User: The target is the preprotein translocase subunit SecB from Listeriaceae, possibly one domain of it, and the binder is a nanobody. How does the starting design sit?

Target: MESLELDLTIEQIRLTKVETNISVDKGSLSRKNEIEFSLGKGENNILLVTDKESIYDADTDNTLLYLEVEATYLIDGEFSGIEELSGDSEVRTHLTEPVLEQASLIVGFLTEKIFLSPMIVPPVELAVMEARIEKYLEEQGIENNRN

Starting design: EVQLLESGGGLVQAGDSLRLSCAASGRTFLLVATGWFRQAPGKEREFVAAILWGSGNTYYADSVKGRFTISRDNAKNTVYLQMNSLKPEDTAIYYCAAVSLDSSDGDNFLDLIRYWGQGTQVTVSS

In silico complex, binder last:
């Protein structure tokens, strides 16, 4: 269990990357995301939290819209490494919520303009939701079979 | 909304194999996990297998481990359940089930299921 004795202040949230590969004829559109934690340039007092969002054609596995939204935090306090922040479920949820909320808005806007049909995606990290599912299965005595 | 459509059920002999399919359509971008439950007459619906869409991790009930394999075809939003070495005890209606990004909290995995298929009958005669 991580004990957070840090003061983290959000400085900015930026859309840092947008790539499109538009196709006229689409099957079902799917969404996946991944959150990356990293330290800022040359100093340990900047934390970067980046939400990487992919909207892809589920039939072809082609990515049609890819974007990165980055939150910048100022760190006041000491920590032993990024994993202290990214590995605690409560801390991770707190640190990722702002960038996920902004990414959800941006995805809705861009999908409306690009596909003429907005995708209203919940501001939820897929990995966190999967961890919750795994916890329930484990509590029922069903263990992960890494096939 | 998401629709789940099962297929592949039928009547087979003990020791035979069957493959069930679950095709997802609609707002499939909401899905996080897909799995199978089954319900024998007079019994409660029970967990069979699940696959997580992100990690690909798979889970099986003890009663089917080593005999059943769950897999996913990304290109068609389809999840399969390969059932080998079937036993009369496997006779049940098999339901495709899915957890959504907007699923409600609950006390167990069954409470997380947002979408259910209509079911497909599997009958294994001795």
């Amino acid at each position: 269990m991580e004990s957070l004795e840090l003061d983290l202040t959000i400085e900015q949230i930026r859309l840092t990357k947008v790539e499109t590969n538009i196709s006229v004829d689409k099957g079902s559109l799917s969404r996946k995301n991944e959150i990356e934690f990293s330290l800022g340039k040359g100093e340990n007092n900047i934390l970067l939290v980046t939400d990487k969002e992919s909207i892809y054609d589920a039939d072809t596995d082609n990515t049609l819209l890819y974007l990165e939204v980055e939150a910048t935090y100022l760190i006041d306090g000491e920590f032993s490494g990024i994993e202290e922040l990214s590995g605690d479920s409560e801390v991770r949820t707190h640190l990722t919520e702002p960038v996920l909320e902004q990414a959800s808005l941006i995805v809705g806007f861009l999908t409306e303009k690009i596909f003429l049909s907005p995708m209203i995606v919940p501001p939820v990290e897929l990995a966190v939701m999967e961890a919750r599912i795994e916890k329930y299965l484990e509590e029922q005595g069903i263990e992960n079979n890494r096939n | 909304e998401v629709q789940l459509l099962e297929s592949g059920g039928g009547l087979v002999q003990a020791g035979d194999s069957l493959r069930l399919s679950c095709a997802a359509s609609g707002r499939t971008f909401l899905l996080v996990a897909t799995g199978w439950f089954r319900q024998a007459p007079g019994k409660e619906r029970e967990f069979v297998a699940a696959i997580l869409w992100g990690s690909g991790n798979t889970y099986y009930a003890d009663s089917v481990k080593g005999r059943f394999t769950i897999s996913r075809d990304n290109a068609k939003n389809t999840v399969y359940l390969q059932m080998n070495s079937l036993k009369p005890e496997d006779t049940a209606i098999y339901y495709c089930a899915a957890v959504s990004l907007d699923s409600s909290d609950g006390d167990n995995f069954l409470d997380l299921i947002r979408y259910w298929g209509q079911g497909t009958q599997v009958t294994v005669s001795s």

Expert: Every structure and binding outcome here is computed, not measured. Numbering runs sequentially along each chain, without an antibody scheme.

The binder's CDR1 rests Phe29 and Leu30 on a target loop containing Met119, Val121 and Pro122. Binder Val32, Leu52, Val99, Phe109 and Leu112 gather around Ile133 on a target helix. CDR2 hydrogen-bonds to that helix's Glu130 and Glu134, and to Asn145 in the target's tail.

User: What does Thr28Val/Phe29Ser do to the binder?

Expert: It makes a poorer predicted binder, so the starting design remains the baseline, the best so far. Phe29 lay against target Ser30, Met119 and Val121, whereas serine only grazes Ile120 through Pro122. Val28 loses threonine's faint contact with target Ser28. Losing the ring is a plausible cause, though this trial cannot separate the changes.

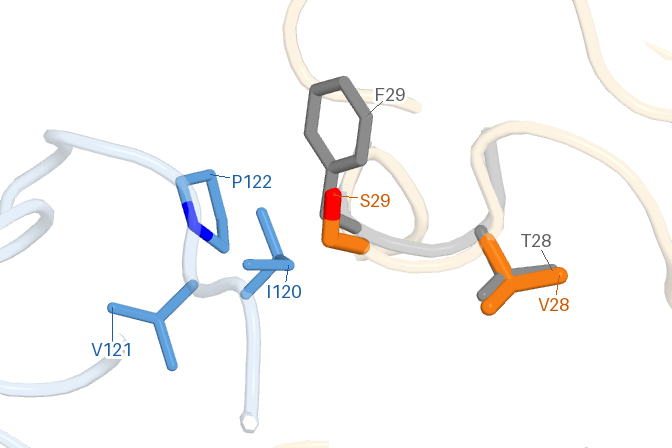
Phe29Ser/Thr28Val near target Ile120, Val121 and Pro122, with the old binder laid onto the new pose, old side chains gray, new ones orange and target residues blue. These views use one predicted model apiece and draw its polar contacts as dashes; the text follows the consensus of the predictions, so the two can differ.

User: How about Phe29Ile/Val32Lys/Asp107Trp?

Expert: This variant is far less likely to bind, by the model, and is dropped. It has no reliable pose from which to read contacts. Val32 had touched target Leu126, Met129 and Ile133, a greasy patch that probably suits charged lysine poorly. Removing the ring at 29 or enlarging Asp107, which skimmed target Tyr136, could also contribute.

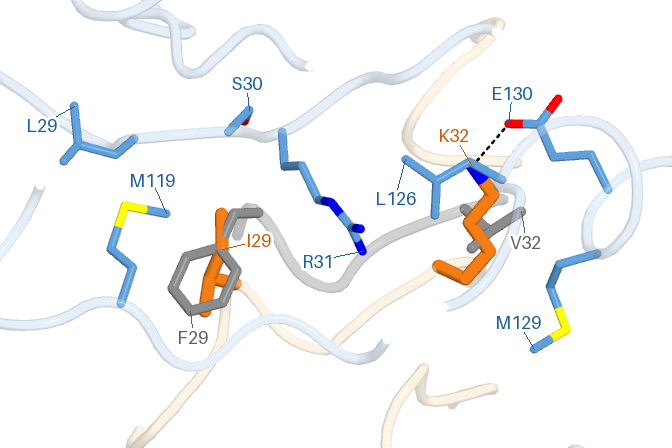
Phe29Ile and Val32Lys, with target Ser30, Met119, Leu126 and Met129.

User: And Leu52Phe/Phe109Tyr?

Expert: The pair comes out ahead in the prediction and becomes the baseline. In CDR2, Phe52 keeps leucine's contacts with target Glu130, Ile133 and Glu134 and also reaches Leu137. In CDR3, Tyr109 stays against target Ile133 and Leu137 and adds a backbone hydrogen bond with Gln140. Binder Arg27 also gains a hydrogen bond to the backbone of target Ile120. Fuller coverage of the helix may explain the gain, but neither change can claim it alone.

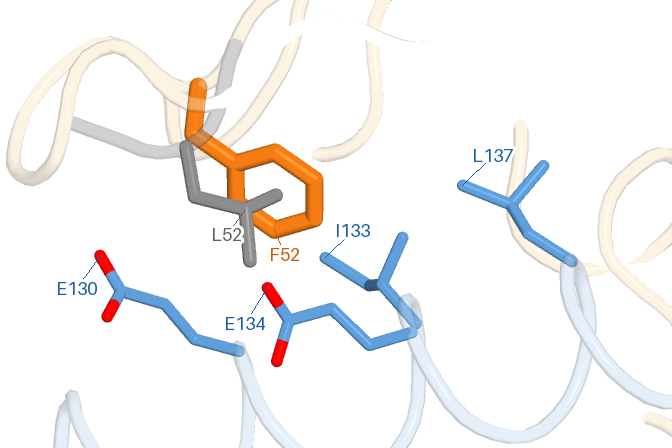
Leu52Phe beside target Glu130, Ile133, Glu134 and Leu137.

User: What happens with Phe29Ser/Phe52Leu?

Expert: The result is expected to be a weaker binder than the new baseline, which stays. Leu52 no longer reaches target Leu137, and Ser29 trades packing against target Met119 and Val121 for glancing contacts. Both changes remove nonpolar surface, so either could be responsible.

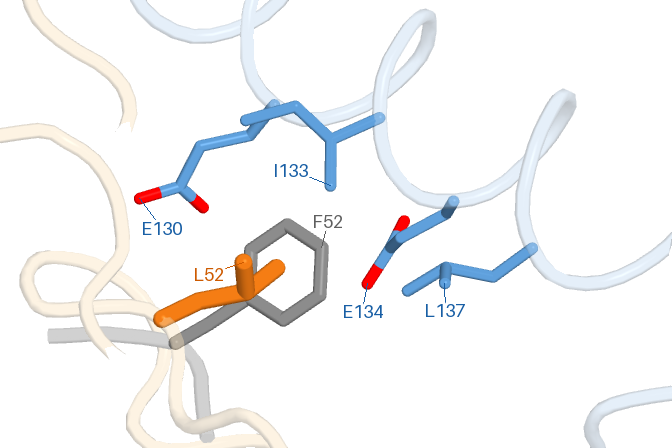
Phe52Leu with target Glu130, Ile133, Glu134 and Leu137.

User: What about Leu30Phe alone?

Expert: It is predicted to destabilize the complex greatly and is set aside. Leu30 sat against target Pro122, and the variant cannot be placed with confidence. Both side chains are hydrophobic, so the likely problem is shape: a broad, rigid ring may not fit where leucine does.

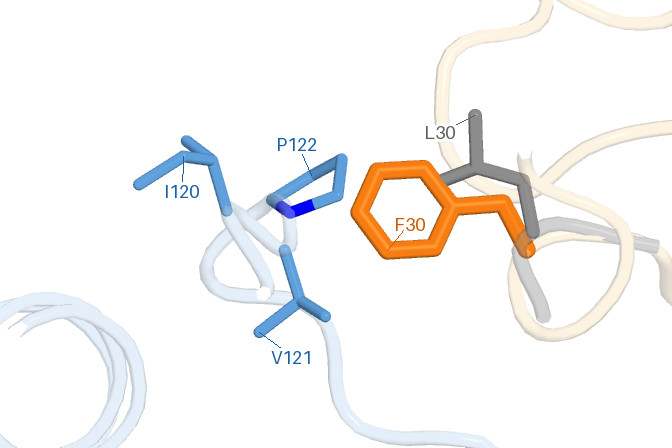
Leu30Phe near target Ile120, Val121 and Pro122, with the variant laid onto the earlier design's pose.

User: How does Ser55Asn fare?

Expert: It gives a better predicted binder and is carried forward. In the baseline, Ser55 of CDR2 only brushes target Glu130. Asparagine lies against that glutamate and hydrogen-bonds to it through both backbone and side chain. Its longer reach and amide donor probably suit the carboxylate.

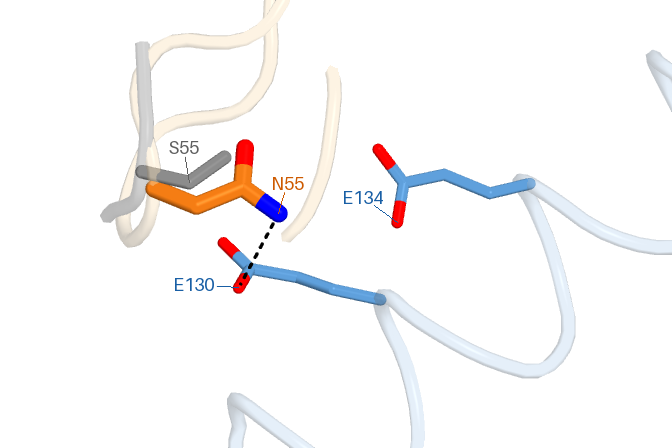
Ser55Asn near target Glu130 and Glu134, with the old binder superimposed on the new pose.

User: What comes of Thr58Gln/Val99Trp/Leu101Tyr?

Expert: It comes out about level in the prediction, and the baseline is unchanged. Gln58 keeps the backbone-to-backbone bond with target Asn145, and Trp99 meets target Ile133 as valine did. Tyr101 retains target Pro122 and Val124, adds Leu126 and Met129, and hydrogen-bonds to Glu130. However, binder Val32 loses those same leucine and methionine contacts, so the gains and losses may cancel.

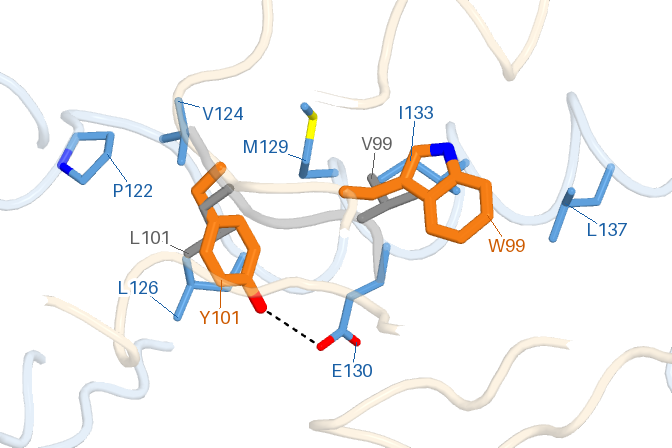
Leu101Tyr and Val99Trp among target Pro122, Val124, Leu126, Met129, Glu130 and Ile133.

User: And Leu101Trp/Asp102Met/Asn108Phe?

Expert: This CDR3 variant falls far behind in the prediction and is discarded. Trp101 adds target Met129 to leucine's contacts, while Met102 finds no lasting partner. Asn108 lay lightly by target Tyr136 and Gln140, but Phe108 sits on Ile120 through Pro122, suggesting a rearranged loop. That may cost helix packing, since binder Val32, Phe47 and Val99 each lose a contact there.

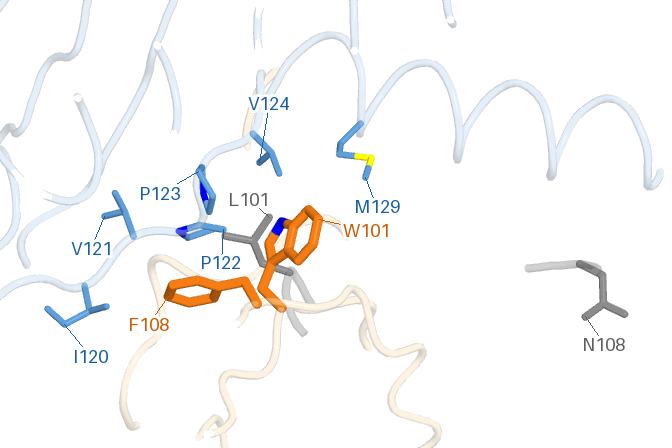
Leu101Trp and Asn108Phe by target Ile120 through Val124 and Met129, with the old binder laid onto the new pose.

User: What does Asn108Ala do by itself?

Expert: It yields a much poorer predicted binder, so asparagine stays. Alanine gives up only faint contacts with target Tyr136 and Gln140, but its neighbors lose more. Binder Gly106 and Tyr109 lose their backbone hydrogen bonds with those residues, and Tyr109 leaves target Leu137 for Tyr136. Asn108 may therefore help hold CDR3 in shape despite hardly meeting the target.

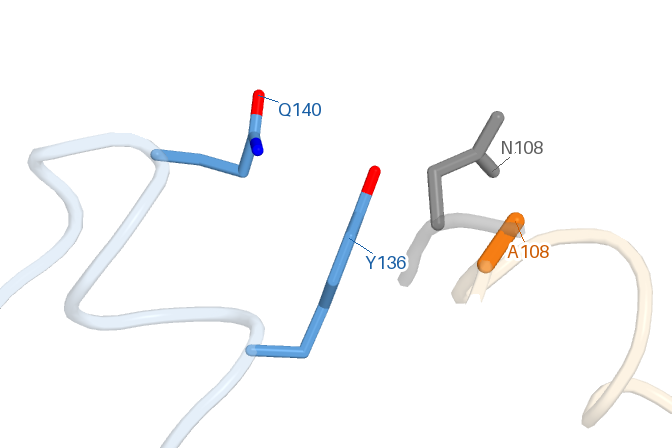
Asn108Ala beside target Tyr136 and Gln140.

User: How does Phe52Trp/Asp107Glu compare?

Expert: By the model, it is much less likely to bind, and neither change is kept. Trp52 is larger than phenylalanine yet misses target Leu137, and Glu107 loses a light touch on target Tyr136. Binder Tyr59 and Tyr60 also lose packing against target Glu134 and Asn145, respectively. The indole may crowd CDR2, although its effect is not isolated.

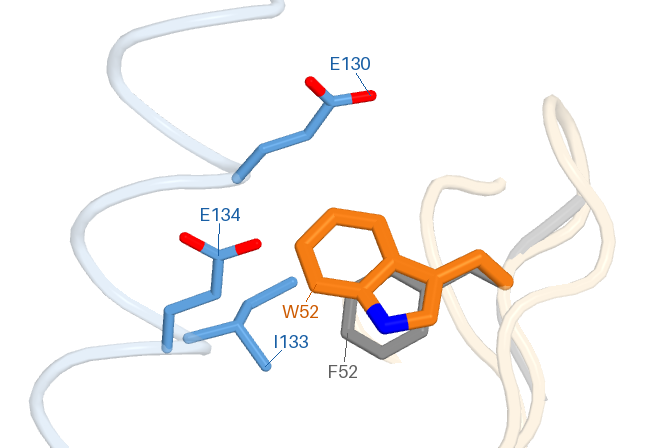
Phe52Trp against target Glu130, Ile133 and Glu134, with the old binder overlaid on the new pose.

User: What about Val32Ser/Gly54Gln/Asn55Ile?

Expert: A far weaker binder is expected, so the baseline holds. No trustworthy pose emerges, leaving only the old contacts as clues. Gly54 and Asn55 both hydrogen-bonded to target Glu130; isoleucine's side chain cannot do that, and glutamine may restrict a turn that glycine allows. Ser32 also puts a polar group where valine met the largely nonpolar helix face.

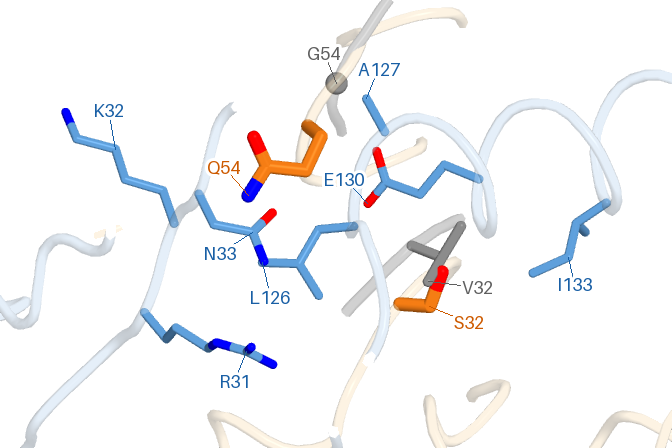
Gly54Gln and Val32Ser, with target Arg31, Leu126, Glu130 and Ile133.

User: What does Phe29Ser do without another change?

Expert: It comes out far behind in the prediction and is not adopted. Serine touches target Ser30 but abandons Met119 and Val121. Farther away, binder Tyr109 loses its contact with target Ile133 and its bond with Gln140. With the change isolated, this trial supports the inference that the target's hydrophobic loop needs a substantial side chain at binder position 29.

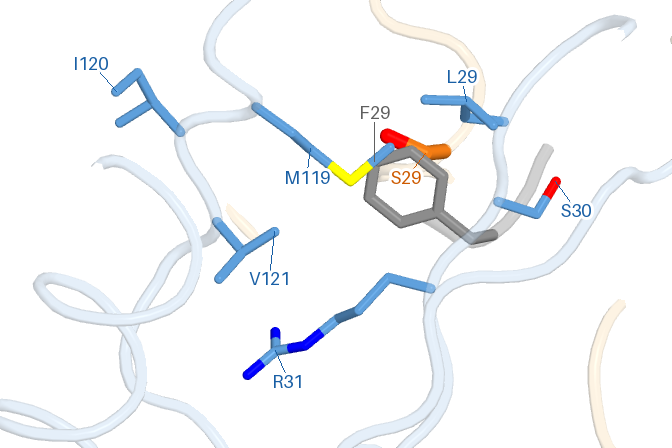
Phe29Ser near target Ser30, Met119, Ile120 and Val121.

User: And Asn55Ser/Gly106Pro/Tyr109Phe?

Expert: Together they are predicted to destabilize the complex severely, and none is retained. Ser55 gives up the hydrogen bonds to target Glu130. Pro106, which lacks a backbone NH, rests against target Tyr136 without glycine's hydrogen bond. Phe109 touches target Tyr136, Leu137 and Gln140 but loses Ile133 and the bond with Gln140. Losing polar anchors in both loops probably matters.

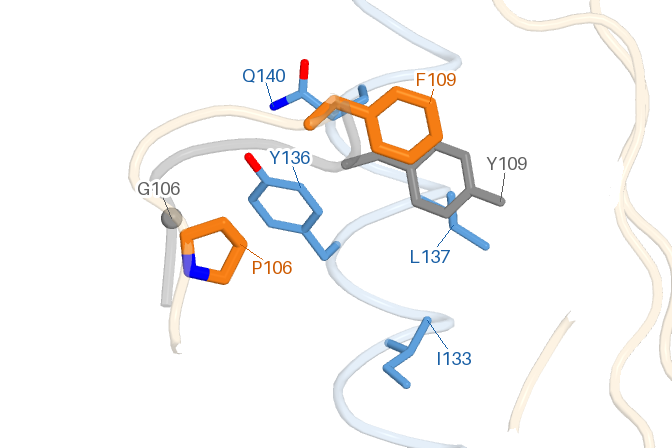
Tyr109Phe and Gly106Pro with target Ile133, Tyr136, Leu137 and Gln140.

User: What is the effect of Arg27Val/Gly54Tyr?

Expert: The variant is a far poorer predicted binder and is dropped. Val27 cannot make arginine's hydrogen bond to the backbone of target Ile120. Tyr54 leaves target Glu130, lying against Ile120 and Pro122 and pairing backbones with Arg31. The nanobody shifts, and its Phe29 and Leu30 lose target Met119 and Pro122. The new contacts apparently do not repay those losses.

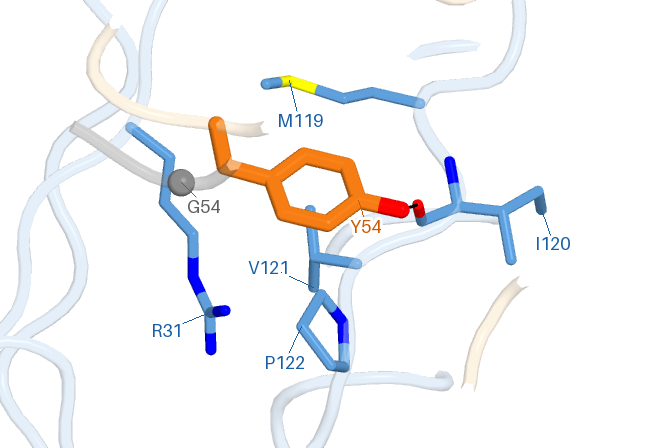
Gly54Tyr near target Arg31, Ile120 and Pro122, with the old binder laid onto the new pose.

User: How about Asn55Arg/Leu101Arg?

Expert: This pair is less likely to bind, by the model, so the baseline stands. Arg101 forms salt bridges with target Glu97 and Glu101, but the binder moves and CDR1 loses contacts with target Met119, Ile120 and Pro122. Arg55 keeps the backbone bond to target Glu130, loses the side-chain bond and approaches the target's positively charged Arg146. Displacement and repulsion may outweigh the salt bridges.

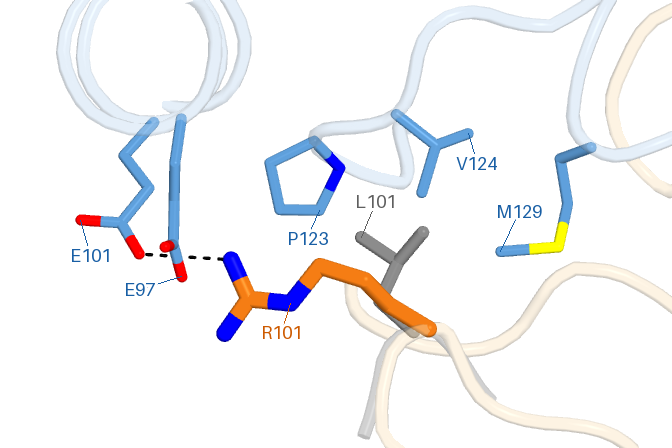
Leu101Arg with target Glu97, Glu101, Pro123 and Val124, the old binder superimposed on the new pose.

User: What happens with Phe29Tyr/Val32Ala/Asp107Asn?

Expert: It is expected to be a stronger binder and becomes the baseline. Tyr29 keeps the ring against target Met119 and Val121, adds Ile120 and hydrogen-bonds to that residue's backbone. Ala32 only skims the helix, while binder Leu101 moves from target Pro122 and Val124 to Leu126, which valine had covered. Asn107 has no persistent contact. The added hydroxyl is an appealing explanation, but no variant isolates it.

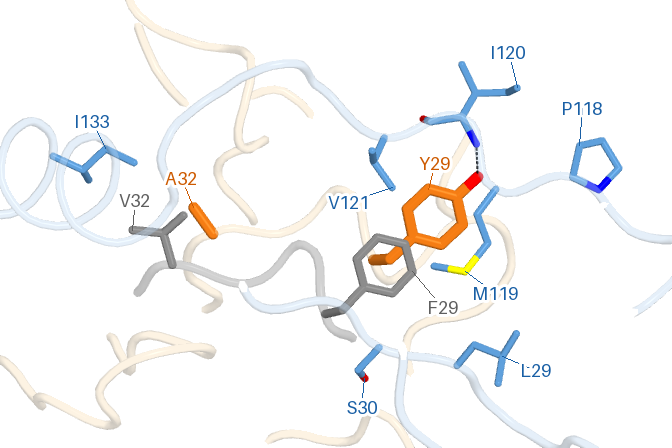
Phe29Tyr and Val32Ala with target Met119, Ile120, Val121 and Ile133.

User: Which design is best overall?

Expert: The one carrying Phe29Tyr/Val32Ala/Leu52Phe/Ser55Asn/Asp107Asn/Phe109Tyr. It is a far better predicted binder than the start, with a confidently modelled interface.

Final design: EVQLLESGGGLVQAGDSLRLSCAASGRTYLLAATGWFRQAPGKEREFVAAIFWGNGNTYYADSVKGRFTISRDNAKNTVYLQMNSLKPEDTAIYYCAAVSLDSSDGNNYLDLIRYWGQGTQVTVSS

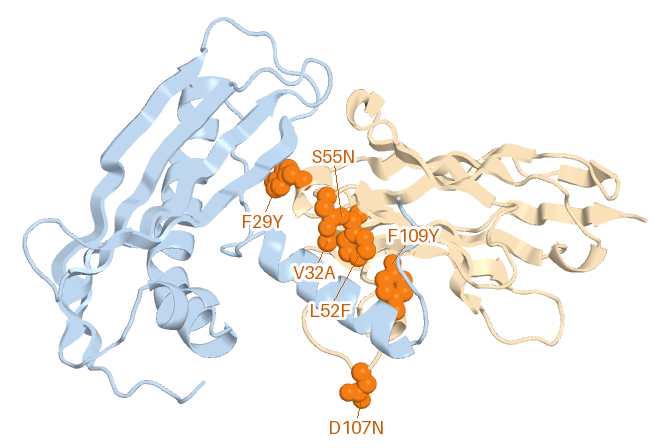
The whole final complex, with the target pale blue, the binder pale orange and side chains that differ from the start as orange spheres.

User: What does this target want from a binder?

Expert: The predictions favor holding the target's hydrophobic loop, helix and tail together. On the loop, from Met119 to Pro122, they favor an aromatic ring at binder position 29, leucine at 30 and Arg27 as a donor to the target backbone.

On the helix, they favor nonpolar coverage of Ile133 and Leu137, shared among binder Phe52, Tyr59, Val99, Tyr109 and Leu112. The neighboring acids suit neutral hydrogen-bond partners: binder Gly54 and Asn55 for target Glu130, and binder Asn57 and Tyr59 for target Glu134. Asn55 is the only gain shown by a lone change. Binder Thr58 pairs backbones with the tail's Asn145, and Asn108 appears to support CDR3.

The predictions argue most directly against serine at 29, phenylalanine at 30 and alanine at 108. Combined changes also cast doubt on charged or polar residues at 32, tryptophan at 52, large residues at 54 and proline at 106. Added bulk or charge is disfavored when its new contacts come at the expense of the existing loop and helix packing.